Researcher: A loop phenylalanine stands out among the nonpolar side chains at this site on glutathione S-transferase from Gammaproteobacteria.

The target sequence is MSLNPNGKIPVLVLEDGRVLSESNAILGYLAEGTKFIPTDTFIKAKMYQWMFFEQYSHEPFIAVARFINKYLGLPPERIEEYHNLQPKGHKALSIMDNALVEHDYLVGNELTIADIALYAYTHVAEEGGFNLKLYPNIQVWCQRIREYLGYVDMI

The starting minibinder is SLLLKLFVLIKLIFKNNGDVEKIADKINKVMEKVQEKEEKGELDEEEKEEFSKVKRIVKAFYKQFGGKFKYKRLN

A model of the two together, with the target as the first chain:
């Protein structure tokens, strides 16, 4: 059974009928003009570097491992696949943890949509078997983002 | 930020073939809570603008997923 059982790719349909696909492109579109997209050309390029890292190097392993474990219950026919995802998922988390040694956020000291894109599956990665205790800078970063997100609930 | 919460939920729903209805319910509960604050006059102008943008985004996603959601609370 595929990870997308209905075969449809989720899309954003605008009021004028135009269609946008790819979750990271959608985030970029929705965040345009906000402080969550840097205006400096080089810093914005670093943001997109992390957005592509999320799509290519992070999500395919961490989100898939979570789906196999949490939603499918780790069925016997998927056990080898699940284990093969672990080294690449841990490599992605190690790269993130190392980048966070010098900065509060992935691009620098300001939160961008790159942090949100990576936070989405990182903060629940233990549901896919990834021990976040191995990544202390990620733990601090996740807590920082969690607190940032909770501010709206306090209104 | 409500917008950032929506972004996290967008990321989760796009790759998660799990329980879309649970994610939709969480979005609905957050939207209803903020709607109550707006009706009480408890949002400042920046919060009102953010909420208006988020309402349009959530409506667009409910339209895309309408056959899988039981509740539409965005009118």
């Amino acid at each position: 059974m595929s990870l997308n059982p209905n075969g449809k790719i989720p899309v954003l349909v605008l009021e004028d009928g135009r269609v946008l696909s790819e979750s990271n492109a959608i985030l970029g579109y929705l965040a345009e003009g906000t402080k969550f997209i840097p205006t400096d050309t080089f810093i914005k390029a670093k943001m997109y570097q992390w957005m592509f890292f999320e799509q290519y190097s992070h999500e395919p392993f961490i989100a898939v491992a979570r789906f196999i474990n949490k939603y499918l219950g780790l069925p016997p026919e998927r056990i080898e696949e699940y284990h093969n995802l672990q080294p690449k998922g841990h490599k992605a988390l190690s790269i993130m943890d190392n980048a966070l040694v010098e900065h509060d956020y992935l691009v620098g000291n300001e939160l961008t949509i790159a942090d949100i894109a990576l936070y989405a599956y990182t903060h629940v990665a233990e549901e896919g078997g990834f021990n976040l205790k191995l990544y202390p800078n990620i733990q601090v970063w996740c807590q920082r983002i969690r607190e940032y997100l909770g501010y709206v609930d306090m209104i | 930020s409500l917008l950032l919460k929506l972004f996290v939920l967008i990321k989760l729903i796009f790759k998660n073939n799990g329980d879309v209805e649970k994610i939709a319910d969480k979005i609905n509960k957050v939207m209803e809570k903020v709607q109550e604050k707006e009706e009480k006059g408890e949002l400042d102008e920046e919060e009102k603008e953010e909420f208006s943008k988020v309402k349009r985004i959530v409506k667009a996603f409910y339209k895309q997923f309408g056959g899988k959601f039981k509740y539409k609370r965005l009118n």

How do they meet?

Modeller: Mainly through the binder's first and third helices. All structures and effects here come from prediction, and real binding may differ.

Researcher: What does Lys53Arg do? This third-helix lysine hydrogen-bonds to the backbone of target Leu30.

Modeller: It is predicted to improve binding and enters the parent sequence, our running best. The pose shifts, and arginine bonds to the target backbone at Leu30 and Glu32 while resting against Thr34. Its extra hydrogen-bond donors probably suit these backbone oxygens.

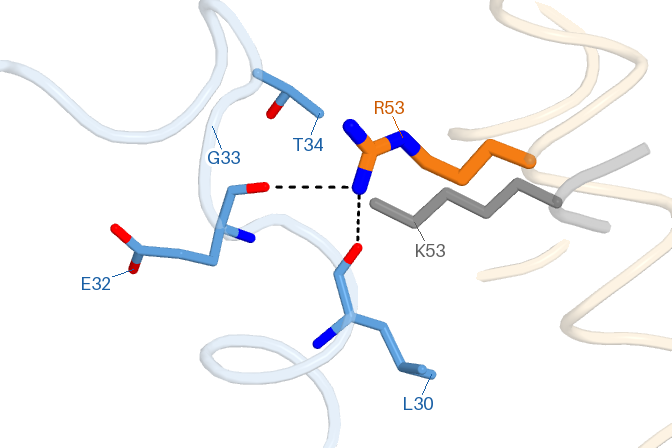
Lys53Arg beside target Leu30, Glu32 and Thr34, with the old side chain gray, the new one orange and target residues blue. Throughout, dashed lines are the polar contacts of just the one model drawn; only those that persist from model to model count as bonds in the text.

Researcher: And Phe14Leu, in the first helix? The ring lies against target Pro10, Val11, Ser23 and Ile26.

Modeller: Predicted affinity decreases. Leucine loses Val11, and the binder moves. The smaller side chain may cover this patch less well in the present parent sequence.

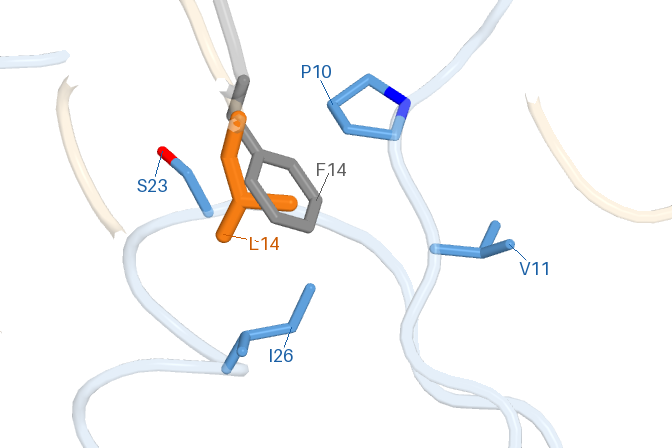
Phe14Leu with target Pro10, Val11, Ser23 and Ile26.

Researcher: What about Leu4Phe? This first-helix leucine sits among target Phe36, Leu111, Ile116, Tyr148 and Leu149.

Modeller: The calculation strongly disfavors it. No reliable pose emerges, so contacts cannot explain why a ring fails in this background.

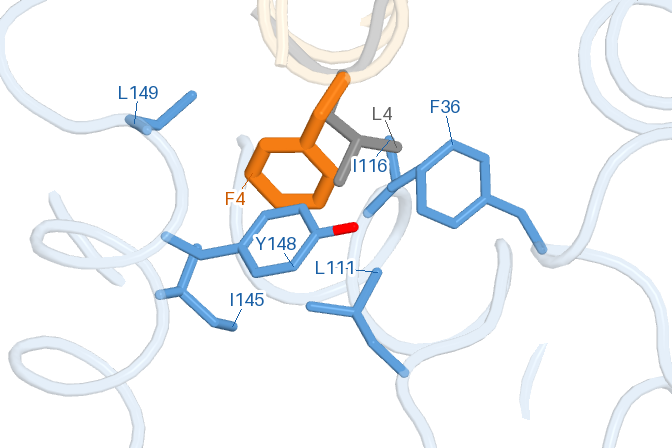
Leu4Phe with target Phe36, Leu111, Ile116, Tyr148 and Leu149.

Researcher: How does Phe69Leu fare? That loop residue only grazes target Val11.

Modeller: The modelled interaction gets stronger, and the parent sequence gains Leu69. Leucine makes no lasting target contact, so the interface offers no clear explanation.

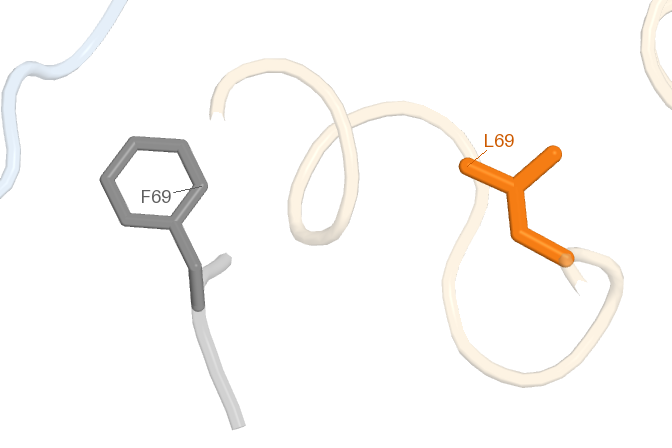
Phe69Leu, with the old binder overlaid on the new pose and no target residue close enough to draw.

Researcher: What happens with Phe61Tyr? The third-helix ring rests on target Leu12.

Modeller: It is predicted to be very damaging. Tyrosine keeps that contact and adds target Val11, but its hydroxyl finds no hydrogen-bond partner on the target, which may be costly against a nonpolar strand.

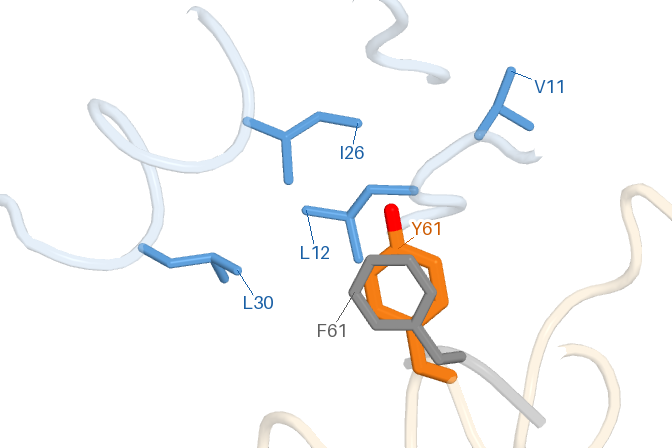
Phe61Tyr with target Val11, Leu12, Ile26 and Leu30.

Researcher: And Lys11Pro? This first-helix lysine forms salt bridges with target Glu54 and Glu59, hydrogen-bonds to Ser23 and Asn24, and lies along Leu27, Ala117 and Ala120.

Modeller: The modelled interaction gets weaker. Proline holds none of those contacts, and the pose changes. Losing the charged network probably matters, and proline can also distort a helix.

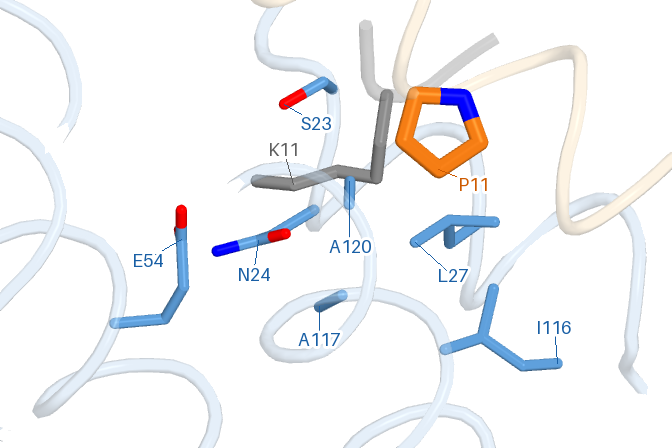
Lys11Pro with target Ser23, Asn24, Leu27 and Glu54.

Researcher: What of Glu46Gln, in the third helix? The glutamate forms a salt bridge with target Lys35.

Modeller: That mutant is disfavored by the calculation. Glutamine has no steady target contact, suggesting that a similar shape cannot substitute for the charge.

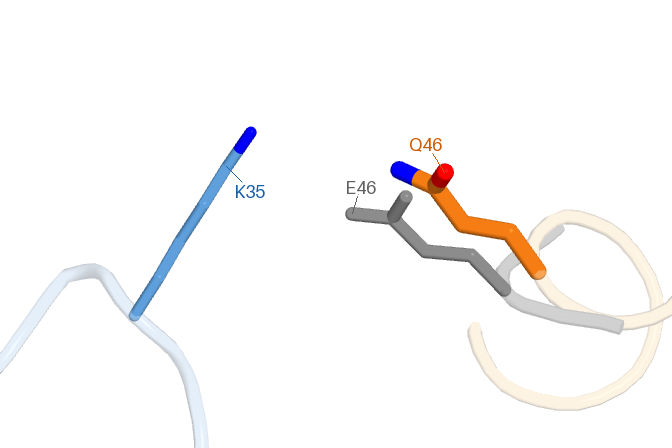
Glu46Gln with target Lys35.

Researcher: How about Leu4Asp, at the leucine surrounded by target Phe36, Leu111, Ile116, Tyr148 and Leu149?

Modeller: Predicted affinity decreases sharply, and there is no trustworthy pose. Stripping water from a carboxylate to bury it in this greasy pocket is probably expensive.

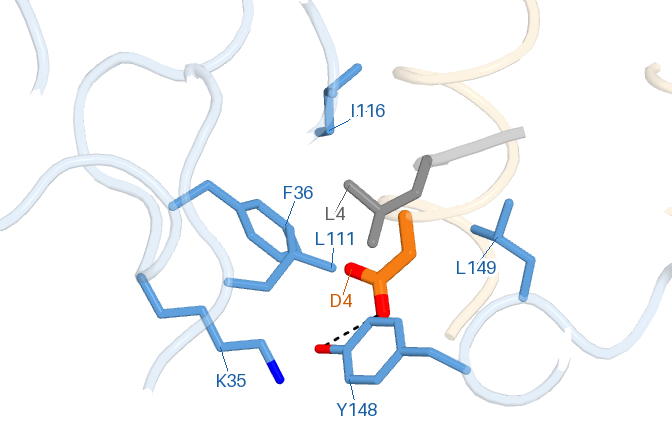
Leu4Asp with target Phe36, Leu111, Ile116, Tyr148 and Leu149.

Researcher: And Gln64Asp? This third-helix glutamine leans on target Pro10.

Modeller: It is predicted to impair binding. Aspartate keeps Pro10 and adds a hydrogen bond to the backbone of target Val11, so the contacts leave the decline unexplained.

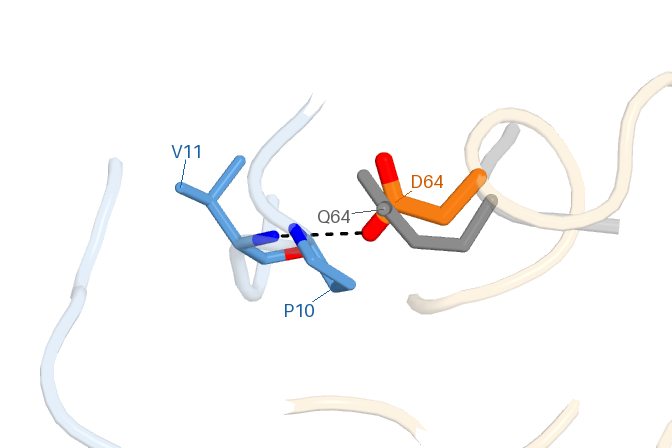
Gln64Asp with target Pro10 and Val11.

Researcher: What does Asn16Trp do? The asparagine, in the loop after the first helix, touches target Val64 and Phe67.

Modeller: The calculation disfavors it. Tryptophan gives up both contacts and merely brushes target Arg66 and Tyr121, perhaps because a bulky ring settles poorly here.

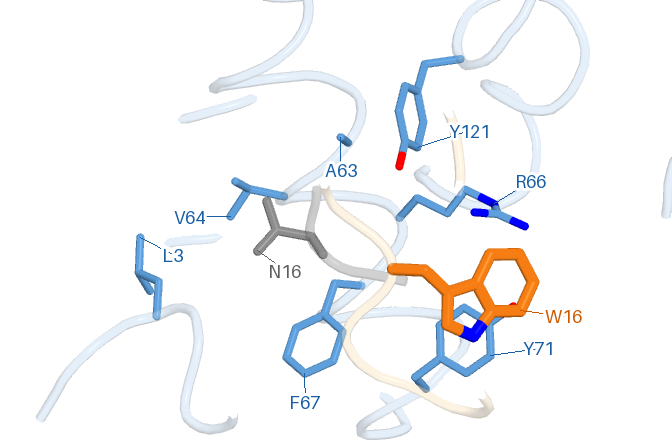
Asn16Trp with target Val64, Arg66, Phe67 and Tyr121.

Researcher: What about Leu3Phe + Lys15Arg + Asn17Arg + Phe61Tyr? Binder Leu3 skims target Thr34 and Phe36, while binder Lys15 touches target Glu59 and makes a backbone hydrogen bond with Tyr121. Binder Asn17 bonds to target Tyr71, and binder Phe61 rests on target Leu12.

Modeller: The modelled interaction gets much weaker. Binder Phe3 settles against target Ala31, Thr34 and Phe36, and binder Arg15 forms a salt bridge with target Glu59, but the bonds to Tyr121 and Tyr71 disappear. Binder Tyr61 spreads over target Pro10, Val11 and Leu12. Its poor showing alone makes it a suspect, though the other replacements may contribute.

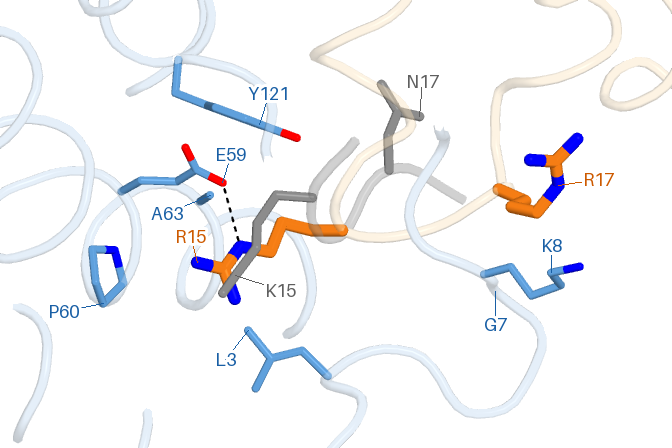
Lys15Arg and Asn17Arg with target Lys8, Glu59, Ala63 and Tyr121.

Researcher: And Lys11Phe, at the lysine that reaches target Ser23, Asn24, Glu54 and Glu59?

Modeller: It is predicted to impair binding severely. The binder shifts, and the ring meets only target Leu27 and Ile116. As with proline, the salt bridges and hydrogen bonds vanish, and nonpolar packing apparently cannot compensate.

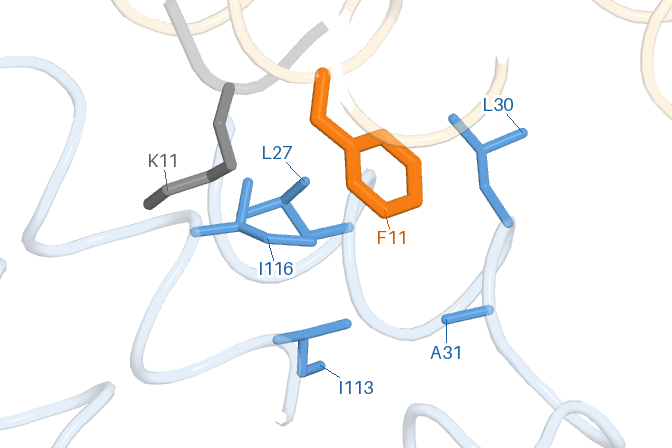
Lys11Phe with target Leu27 and Ile116, the old binder overlaid on the new pose.

Researcher: How does Asn16Phe fare, at the asparagine beside target Val64 and Phe67?

Modeller: Predicted affinity decreases greatly. The ring keeps both neighbors and adds target Ala63, but the pose moves and binder Lys11 loses target Leu27. Accommodating an aromatic here may disturb the fit elsewhere.

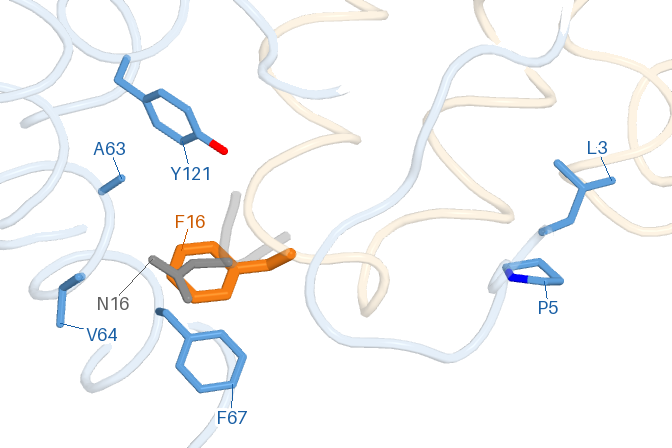
Asn16Phe with target Ala63, Val64 and Phe67.

Researcher: What happens with Lys5Arg? This first-helix lysine lies against target Leu149 and Met154.

Modeller: It is predicted to be advantageous and joins the parent sequence. Arginine retains both contacts, adds target Val152 and hydrogen-bonds to the backbone of Leu149. As at binder position 53, its guanidinium group seems suited to an available backbone oxygen.

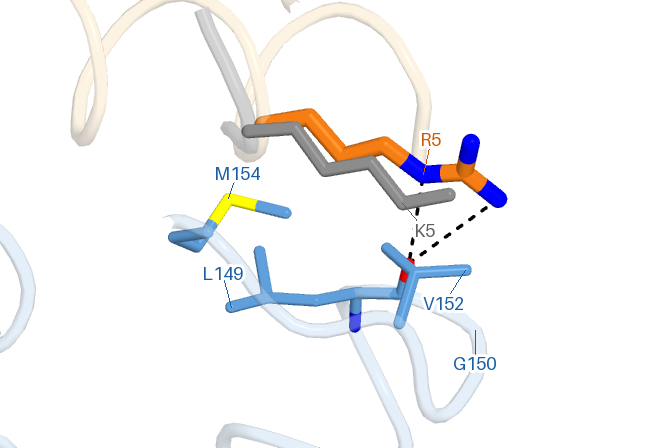
Lys5Arg with target Leu149, Val152 and Met154.

Researcher: And Asn16Glu? In the current parent sequence, the asparagine has no lasting target contact.

Modeller: It is predicted to be tolerated, with essentially no change, so asparagine stays. Glutamate forms a salt bridge with target Arg66 and a hydrogen bond with Tyr71. Those gains may only repay the cost of shedding water.

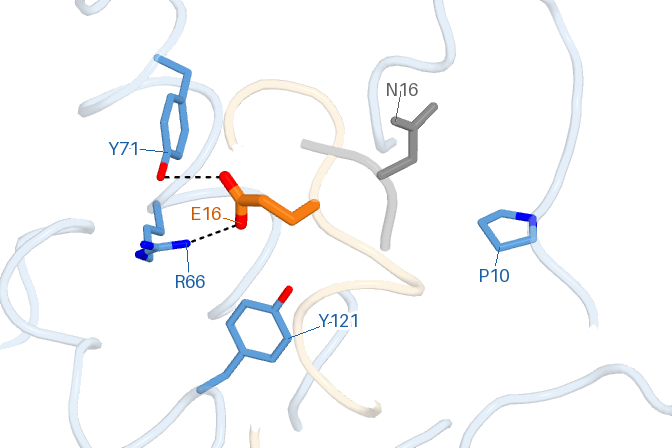
Asn16Glu with target Arg66 and Tyr71.

Researcher: What about Leu4Phe + Phe14Leu + Asn17Pro + Phe61Ile? Binder Leu4 now touches target Phe36, Leu111, Ile116 and Tyr148, and binder Phe14 covers target Pro10, Val11, Ser23 and Ile26. Binder Asn17 grazes target Phe67, while binder Phe61 has no steady partner.

Modeller: This mutant is favored by the calculation and becomes the parent sequence. Binder Phe4 keeps the pocket contacts and adds target Leu149, while binder Leu14 retains only target Ser23 and Ile26. Binder Pro17 still just brushes target Phe67, and binder Ile61 reaches target Leu12.

Leu4Phe and Phe14Leu were each disfavored alone in earlier backgrounds, so their effects seem to depend on the surrounding sequence. No single replacement can take the credit.

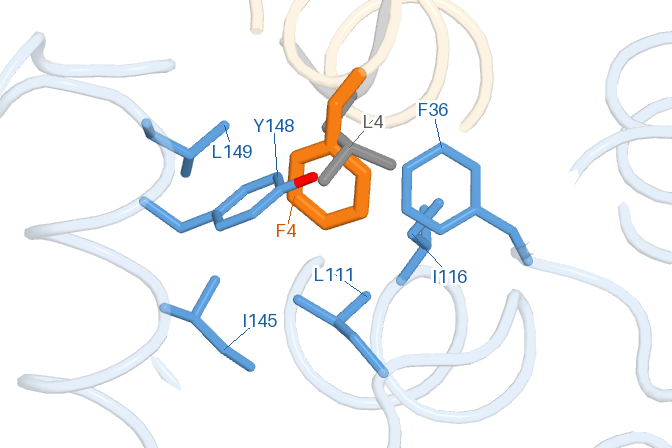
Leu4Phe with target Phe36, Leu111, Ile116, Tyr148 and Leu149.

Researcher: Which design is best overall?

Modeller: That one, with predicted binding far better than at the start and a confidently modelled interface. It carries Leu4Phe + Lys5Arg + Phe14Leu + Asn17Pro + Lys53Arg + Phe61Ile + Phe69Leu.

Its sequence is SLLFRLFVLIKLILKNPGDVEKIADKINKVMEKVQEKEEKGELDEEEKEEFSRVKRIVKAIYKQFGGKLKYKRLN

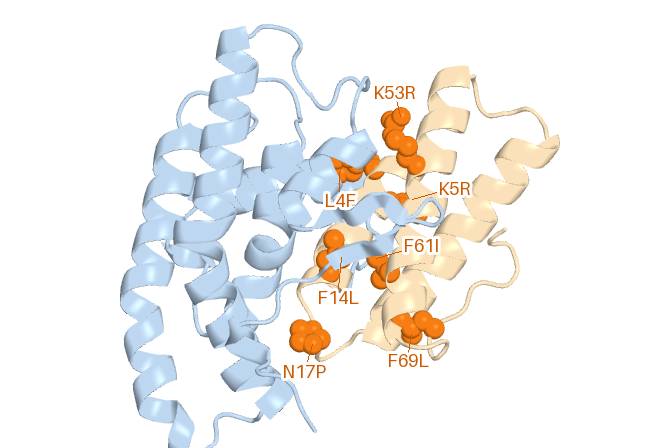
The final complex, with the target pale blue, the binder pale orange and side chains that differ from the start as orange spheres.

Researcher: What does this target want from a binder?

Modeller: The predictions favor a nonpolar first-helix face around a charged anchor. Binder position 4 needs a hydrophobic side chain for the pocket at target Phe36, Leu111 and Tyr148, supported by binder Phe7 and Val8. Binder Lys11 supplies the charge, pairing with target Glu54 and Glu59.

They also favor arginine at binder positions 5 and 53 to bond with the target backbone, and glutamate at 46, which pairs with target Lys35 in an earlier parent sequence. Nonpolar residues at binder positions 14 and 61 suit target Ile26 and Leu12, with the best sizes at 4, 14 and 61 apparently depending on context.

In the binder, the predictions argue against aspartate at 4 or 64, proline or phenylalanine at 11, large aromatics at 16 and tyrosine at 61, even where these add contacts.